# Mutating a nanobody against a mannose transporter subunit

The target is PTS system mannose-specific transporter subunit IIA, from Gammaproteobacteria.

Target sequence: MKALKGQTGWKKRPLRPRLPQRQKPPHRPNPWGPNDYMVIGLARIDDRLIHGQVATRWTKETNVTRIIVVSDEVAADTVRKTLLTQVAPPGVTAHVVDVAKMIRVYNNPKYAGQRVMLLFTNPTDVERIVEGGVKITSVNIGGMAFRQGKTQVNNAISVDAKDIEAFKKLNARGIELEARKVSTDPKLKMMDLIAKVDK

Starting nanobody, numbered sequentially along the chain: QVQLVESGGGSVQAGGSLRLSCAASGYTVSTALNAWFRQAPGKGDERVAVIFLGLNIQNYADSVKGRFTISQDNAKNTVYLQMNSLKPEDTALYYCASLIGDVSYFRYSNWGQGTQVTVSS

In silico complex, binder last:
């Protein structure tokens, strides 16, 4: 099964002998038009990742062809990567990349126009890819399991101070933060849930 | 009720071998991801081996590759860890774990109590 493997988009080696190579100057704005980027059909935080019926329903409703799990921890775990690439719904491919790789893939015109779902286990990694230039206007929070050191804000979501800081940064950028387990649930504003526990 | 019972631990000299057994009840090992973990004195848990036959997964920590082999006997509902060329740093409490159901969540739902392995110089 094909997956976005580690640095598979990197093939460049300088010619031999190596000439001094000048990177193209950065352009402002980006010289590529709206079709020069991946289309992010959904950005979702769900620490169950590609979990059962929930992931299947979201893929159909968003019409994505790819699920990209974005996590340094998951990308470093060969067993989790293998499992995730093999549990994708029919008609959808699953990929696992670390945060740095996601930023590179997003900026690579080879992948322009592909419609993807991004899955994260935490909001810190979402903020990291947004900081790296990945364009996200809305984040769904589907699940963040309780662990020692976290405070529960509803039945499916628990947060610690690091999570709250990341959500605040995302909110300050004007990104919608909506909590729903499935698309038919009413949207809850994540910042309202956080206000219950953030003094 | 799921139970995991480890056996086969003991003391052995460096270079020796042991085979650990994890007898499972309450689920079928062939339908689950099964793993061996170890905890050395004063250290955190280390996942040393994983088997999931449904997806042809057998995977090992770098520290044990080439020396340890995970296997299972589906008729006996038992998971094994064959440990060869043992070193003093392999001294640890060894315990098995199972992940039943949604493997994407990657949370081990059942844990054994463990069997001690001591490797002397």
């Amino acid at each position: 099964m094909k997956a976005l493997k580690g640095q598979t988009g990197w093939k460049k080696r300088p010619l031999r002998p190596r000439l001094p190579q000048r990177q193209k100057p950065p352009h402002r704005p980006n010289p590529w038009g709206p079709n020069d980027y991946m289309v992010i059909g959904l950005a979702r935080i769900d620490d169950r990742l590609i979990h059962g019926q929930v992931a299947t329903r979201w893929t159909k409703e968003t019409n994505v062809t790819r699920i990209i799990v974005v996590s340094d921890e998951v990308a470093a775990d060969t067993v989790r990567k293998t499992l995730l690439t093999q549990v994708a719904p029919p008609g959808v491919t699953a990929h696992v990349v670390d945060v740095a790789k996601m930023i590179r893939v997003y900026n690579n015109p080879k992948y322009a126009g592909q419609r993807v779902m991004l899955l994260f286990t935490n909001p810190t990694d979402v903020e990291r890819i947004v900081e790296g230039g990945v364009k996200i206007t809305s984040v769904n929070i589907g699940g963040m399991a309780f662990r020692q050191g976290k405070t529960q804000v509803n039945n499916a979501i628990s947060v610690d101070a690091k999570d709250i800081e990341a959500f605040k940064k995302l909110n300050a950028r004007g990104i919608e933060l909506e909590a729903r387990k499935v698309s038919t649930d009413p949207k809850l504003k994540m910042m309202d849930l956080i206000a219950k526990v953030d003094k | 009720q799921v139970q995991l019972v480890e056996s086969g631990g003991g003391s052995v000299q460096a270079g020796g071998s042991l085979r650990l057994s994890c007898a499972a009840s309450g689920y079928t090992v062939s339908t689950a991801l099964n793993a061996w973990f170890r905890q050395a004195p004063g250290k955190g848990d280390e996942r040393v081996a994983v088997i999931f036959l449904g997806l042809n997964i057998q995977n090992y920590a770098d520290s044990v590759k080439g020396r340890f082999t995970i296997s299972q006997d589906n008729a006996k509902n038992t998971v094994y860890l064959q440990m060869n060329s043992l070193k003093p740093e392999d001294t640890a409490l060894y315990y098995c774990a199972s992940l039943i159901g949604d493997v994407s969540y990657f949370r081990y739902s059942n844990w054994g109590q463990g069997t001690q392995v001591t490797v002397s110089s």

All structures and binding outcomes described here are computed predictions rather than measurements.

## Round 1: Leu33Phe

Leu33, in the nanobody's CDR1, only grazes Val79 and Leu83 on a target helix. Replacing it with phenylalanine is predicted to be severely damaging, and the starting design remains the baseline. The mutant cannot be placed reliably on the target. One possibility is that the rigid ring is too bulky for the space beside the helix.

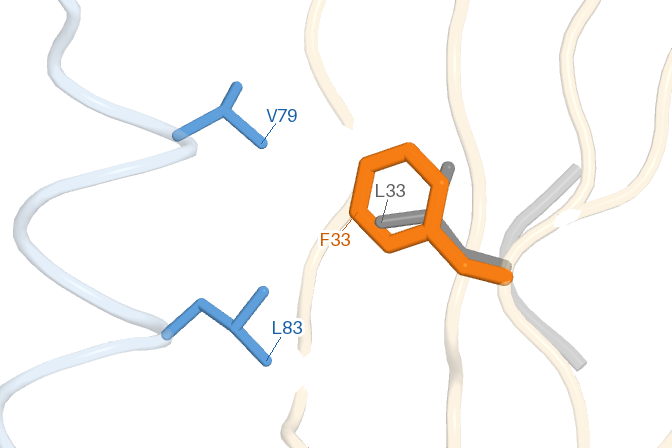
Leu33Phe near target Val79 and Leu83, with the old side chain in gray, the new one in orange and target residues in blue. Each close-up shows one of several predicted models, with close polar atoms joined by dashes; only those that persist from model to model count as bonds in the text.

## Round 2: Asp102Gln and Tyr105Thr

Both mutations lie in CDR3, where Asp102 rests against target His51 and Tyr105 against target Asp47 and Arg48. Predicted binding is improved, and this pair enters the baseline.

The nanobody settles into a shifted position. Gln102 keeps the His51 contact and adds a hydrogen bond to the backbone of target Gly52, while Thr105 retains only Arg48. Nanobody Ser104 gives up its hydrogen bond to the Arg48 backbone but reaches target Val87, and nanobody Arg107 forms a salt bridge with Asp47. Glutamine's longer, hydrogen-donating side chain and the room freed by tyrosine could both contribute.

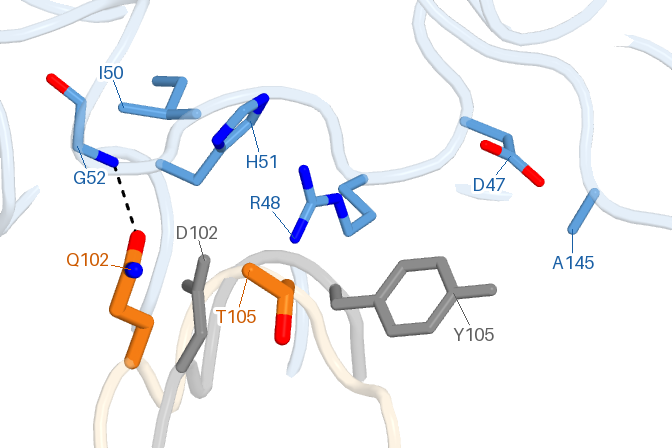
Asp102Gln and Tyr105Thr with target Asp47, Arg48, Ile50, His51, Gly52 and Ala145.

## Round 3: Leu33Glu and Ser104Leu

Leu33 now brushes only target Leu83. Ser104 hydrogen-bonds to the backbone of target Ile50 and lies against Leu83 and Val87. The two mutations are predicted to weaken binding sharply, so neither is kept. No dependable binding arrangement emerges. Glutamate brings a charge toward a hydrophobic surface, and leucine lacks serine's hydroxyl, so either could be responsible.

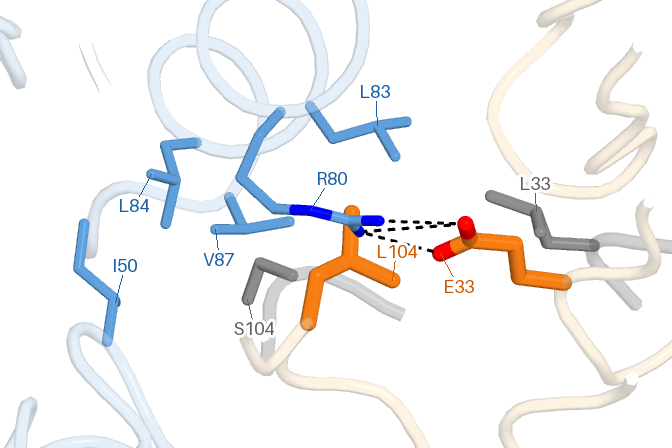
Leu33Glu and Ser104Leu with target Ile50, Arg80, Leu83, Leu84 and Val87.

## Round 4: Ser104Thr and Thr105Trp

In CDR3, Ser104 links the target's Ile50 backbone to Leu83 and Val87, and its neighbor Thr105 touches target Arg48. This combination is expected to hurt, and the baseline stands.

Thr104 preserves the hydrogen bond and the Val87 contact but trades Leu83 for Leu84. Trp105 still meets Arg48. Nanobody Arg107 comes close to target Arg147, so the added bulk may nudge the loop toward a repulsion between positive charges.

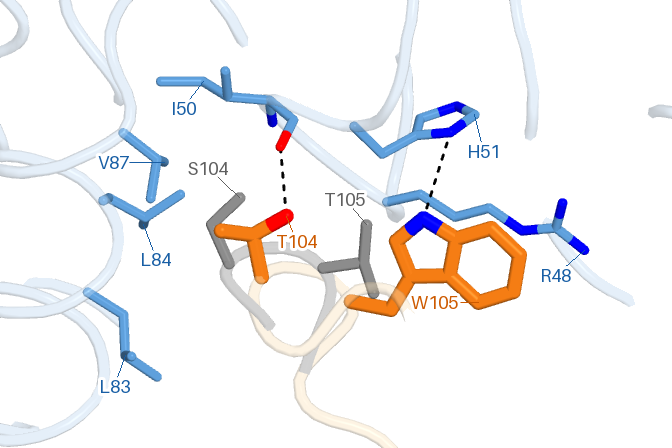
Ser104Thr and Thr105Trp with target Arg48, Ile50, His51, Leu83, Leu84 and Val87.

## Round 5: Ser104Phe and Thr105Trp

Tryptophan again replaces Thr105 beside target Arg48, this time with phenylalanine replacing Ser104, the partner of the target's Ile50 backbone. Predicted binding is greatly reduced, and both are discarded. The complex has no well-defined arrangement. Only position 104 differs from round 4, which suggests that a small side chain with a hydroxyl suits it much better than an aromatic ring.

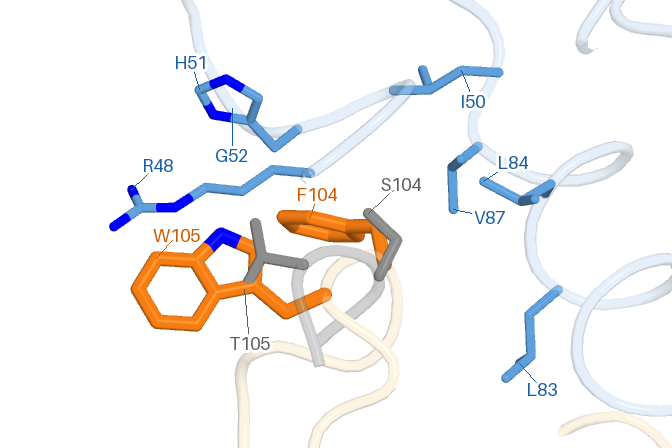
Ser104Phe and Thr105Trp with target Arg48, Ile50, His51, Gly52, Leu83, Leu84 and Val87.

## Round 6: Leu33Ala and Phe52Met

Leu33 in CDR1 and Phe52 in CDR2 both face target Leu83, the former lightly and the latter firmly. Mutating them together is predicted to be highly damaging, and the baseline is retained. Where the mutant would sit is uncertain. Shortening one side chain while making the other flexible may dismantle the hydrophobic pocket around Leu83.

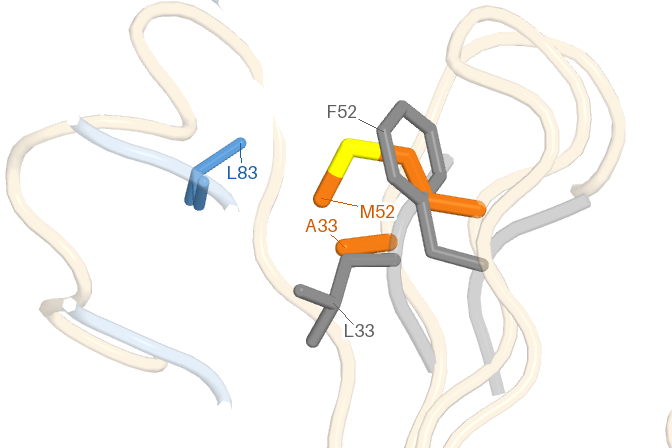
Leu33Ala and Phe52Met with target Leu83.

## Round 7: Asn59Gly and Thr105Asn

Asn59 in CDR2 leans on target Val79, and Thr105 in CDR3 on target Arg48. These substitutions are expected to hurt considerably and are dropped. The nanobody shifts, with Asn105 still against Arg48 but Gly59 hardly reaching Val79. Losing the side chain at 59 plausibly removes support along the helix, although the asparagine at 105 may share the blame.

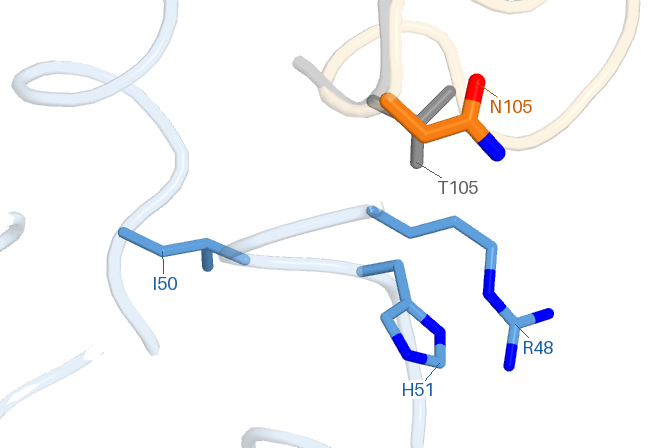
Thr105Asn with target Arg48, Ile50 and His51.

## Round 8: Leu33Phe

The mutation from round 1 returns on the current baseline, in which Leu33 skims target Leu83. It is predicted to weaken binding, so leucine stays. The ring does make firm contact with target Val79 and Leu83, but nanobody Thr105 loses touch with target Arg48. Extra bulk at the helix seems to come at the expense of CDR3's fit.

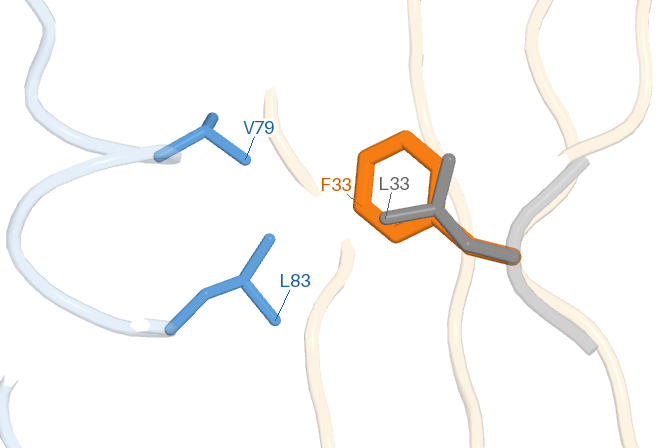
Leu33Phe with target Val79 and Leu83.

## Round 9: Gln102Leu

Gln102 in CDR3 lies against target His51 and hydrogen-bonds to the Gly52 backbone. With leucine in its place, predicted binding is much reduced, and the baseline keeps glutamine. Leu102 makes no lasting contact with the target. As a single mutation, this is good evidence for the value of Gln102, probably because its amide can pair with a backbone group that a hydrocarbon cannot satisfy.

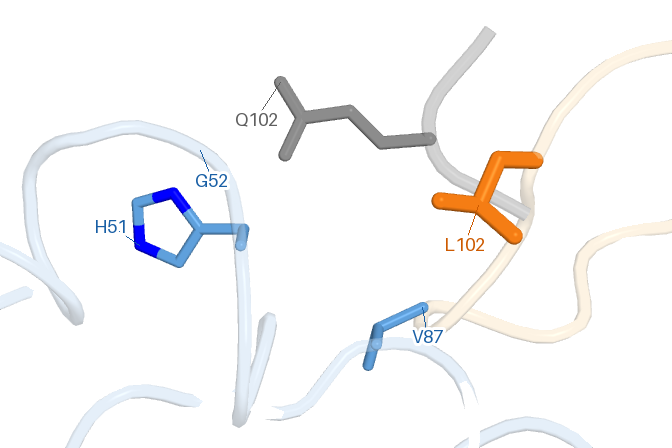
Gln102Leu with target His51, Gly52 and Val87.

## Round 10: Ser104Gly and Thr105Pro

Ser104 holds the target's Ile50 backbone and touches Leu83 and Val87, while Thr105 meets target Arg48. Glycine and proline here are predicted to be very damaging, and neither is carried forward.

Pro105 stays against Arg48, but Gly104 makes only glancing contacts and loses the hydrogen bond. Nanobody Gln102 lets go of His51 and Gly52, and the salt bridge from nanobody Arg107 to target Asp47 breaks. A very flexible residue next to a constrained one probably reshapes the loop.

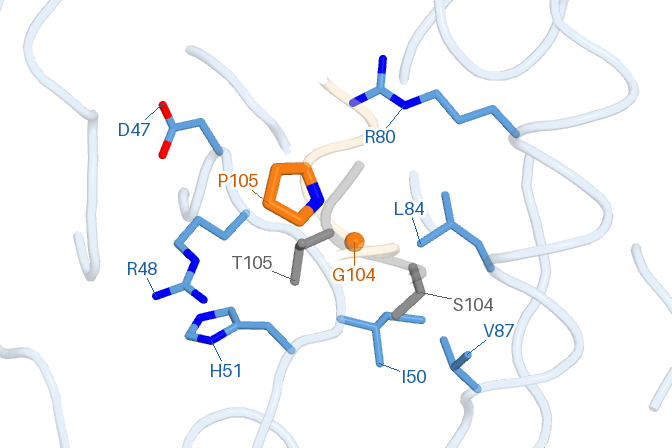
Ser104Gly and Thr105Pro with target Asp47, Arg48, Ile50, His51, Arg80, Leu84 and Val87.

## Round 11: Thr105Gly and Phe106Leu

Thr105 touches target Arg48, and the next CDR3 residue, Phe106, spans Val79, Arg80 and Leu83 on the target helix. The pair is predicted to weaken binding substantially, leaving the baseline as it is. No trustworthy placement is found. Leucine may cover too little of the helix, glycine may loosen the loop, or both.

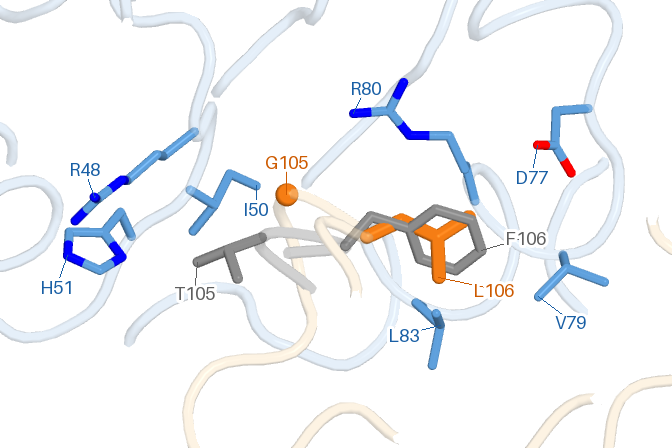
Thr105Gly and Phe106Leu with target Arg48, Ile50, His51, Asp77, Val79, Arg80 and Leu83.

## Round 12: Phe52Leu and Thr105Phe

Phe52 in CDR2 presses on target Leu83, and Thr105 sits by target Arg48. These mutations are expected to hurt badly and are set aside.

Leu52 scarcely reaches Leu83. Phe105 keeps the Arg48 contact, but CDR3 loses the Gln102 hydrogen bond to target Gly52, the Ser104 contact with target Val87 and the Arg107 salt bridge to target Asp47. All were gained in round 2, hinting that an aromatic ring at 105 can work against that arrangement.

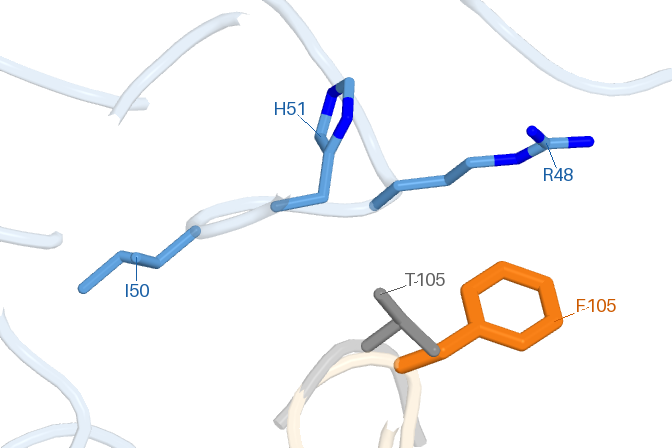
Thr105Phe with target Arg48, Ile50 and His51.

## Round 13: Leu99Ile

Leu99, near the start of CDR3, has no persistent contact with the target. Changing it to isoleucine is predicted to be advantageous, and the mutant becomes the baseline. Ile99 does not engage the target either, so the contacts offer no explanation. Branching closer to the backbone might help steady the loop.

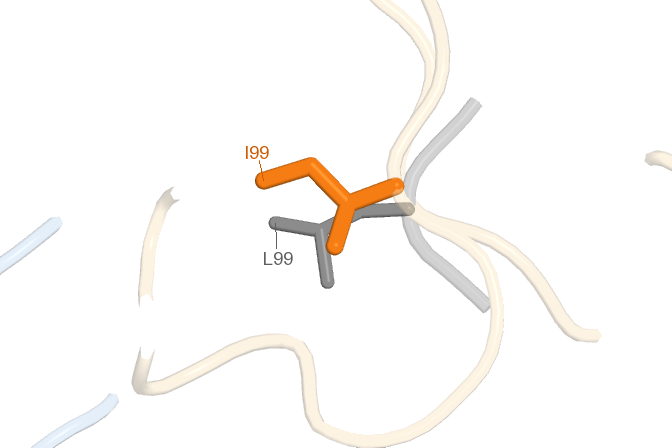
Leu99Ile, with no target residue near enough to be drawn.

## Round 14: Phe52Tyr and Asn59Thr

In CDR2, Phe52 contacts target Leu83 and Asn59 contacts target Val79. Predicted binding is reduced by this pair, and it is not adopted. Both new side chains keep those partners, while nanobody Val50 loses its contact with Val79. That is the only visible cost, and it cannot be assigned to either mutation from this round alone.

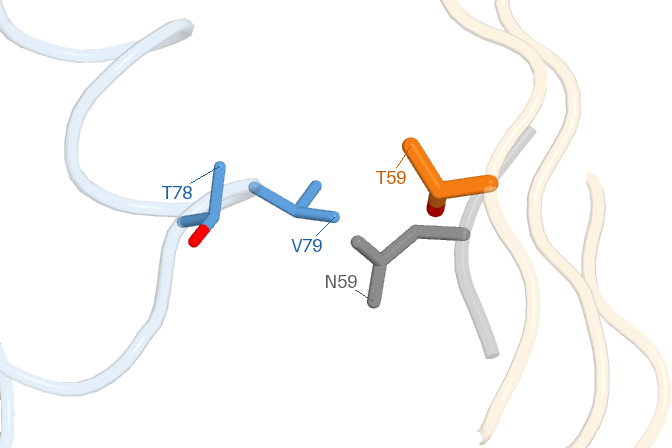
Asn59Thr with target Thr78 and Val79.

## Round 15: Phe52Tyr and Tyr108Phe

Tyrosine again replaces Phe52 beside target Leu83, now with phenylalanine replacing Tyr108, a CDR3 residue with no regular target contact. Together they are predicted to strengthen binding, and both join the baseline.

Tyr52 maintains the aromatic contact with Leu83, and Phe108 stays clear of the target. Nanobody Val50 again parts from target Val79, so that loss alone is unlikely to explain round 14. Asn59Thr may have been harmful there, or Tyr108Phe helpful here. The contacts do not reveal the source of the gain.

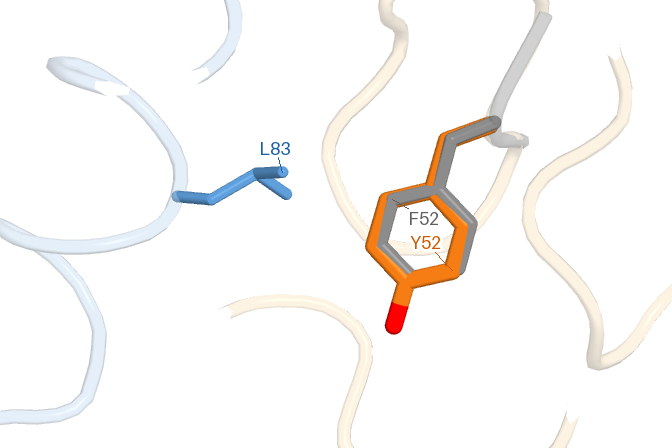
Phe52Tyr with target Leu83.

## Round 16: Val103Thr and Arg107Thr

In CDR3, Val103 touches target Leu83. Arg107 forms a salt bridge with target Asp47 but also lies against the positively charged Arg48. Threonine at both positions is predicted to be tolerated, with no clear gain, so the baseline does not change.

Thr103, similar in shape to valine, keeps the Leu83 contact, although nanobody Ser104 loses its own. Thr107 no longer engages the target. Giving up the salt bridge may be offset by relief from the repulsion with Arg48.

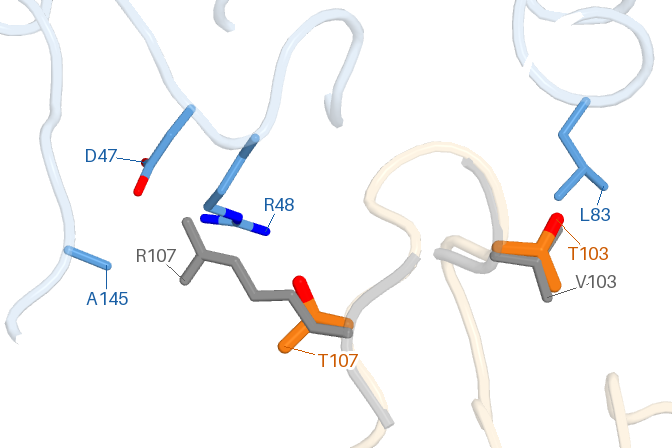
Val103Thr and Arg107Thr with target Asp47, Arg48, Leu83 and Ala145.

## Round 17: Phe106Glu

Phe106 in CDR3 covers target Val79, Arg80 and Leu83. Glutamate is predicted to weaken binding drastically and is rejected.

Glu106 forms a salt bridge with target Arg48 but abandons the helix. Nanobody Val50 regains target Val79 while nanobody Ile57 loses it. Ser104 loses its hydrogen bond to target Ile50, and nanobody Arg107 leaves Arg48 and approaches target Arg147. A new charge pair apparently cannot replace the ring's broad hydrophobic contact.

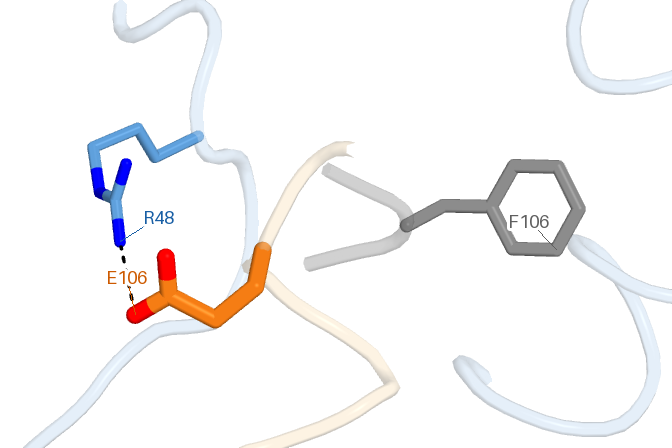
Phe106Glu with target Arg48, the old binder laid onto the new pose.

## The final design and what the target wants

The best design is the baseline from round 15, carrying Phe52Tyr, Leu99Ile, Asp102Gln, Tyr105Thr and Tyr108Phe. Its predicted binding is greatly improved over the start, and its interface is modelled with confidence.

Final sequence: QVQLVESGGGSVQAGGSLRLSCAASGYTVSTALNAWFRQAPGKGDERVAVIYLGLNIQNYADSVKGRFTISQDNAKNTVYLQMNSLKPEDTALYYCASIIGQVSTFRFSNWGQGTQVTVSS

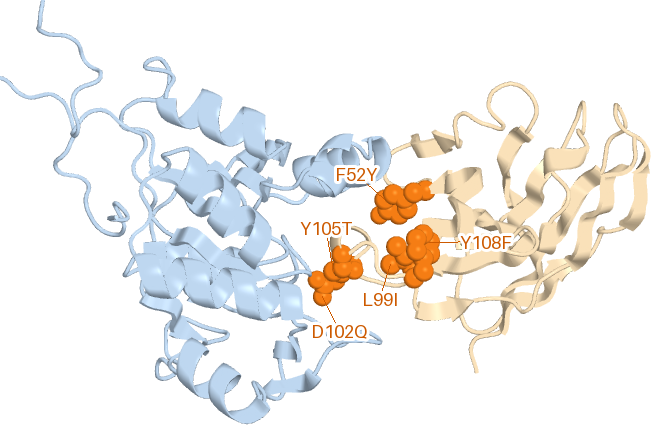
The whole final complex, with the target in pale blue, the nanobody in pale orange and the side chains that differ from the start as orange spheres.

The predictions favor a hydrophobic cover for the target helix around Val79 and Leu83. The nanobody supplies it with phenylalanine at 106, an aromatic ring at 52 and leucine at 33, supported by Leu55, Ile57 and Val103. Nanobody Asn59 also contacts Val79, and framework Arg47, never mutated here, pairs with target Asp77.

At the target loop from Asp47 to Gly52, the predictions favor precisely placed polar groups: glutamine at 102 for the Gly52 backbone, serine at 104 for the Ile50 backbone and a compact threonine at 105 beside Arg48. The evidence for 104 and 105 comes entirely from paired mutations. The nanobody's Arg107 salt bridge appears dispensable, and residues off the interface, such as Ile99, can still improve predicted binding.

The predictions argue against phenylalanine at 33, leucine at 102 and a negative charge at 106. Less directly, they discourage bulky side chains at 104 and 105, glycine or proline in that stretch, and loss of the ring at 52.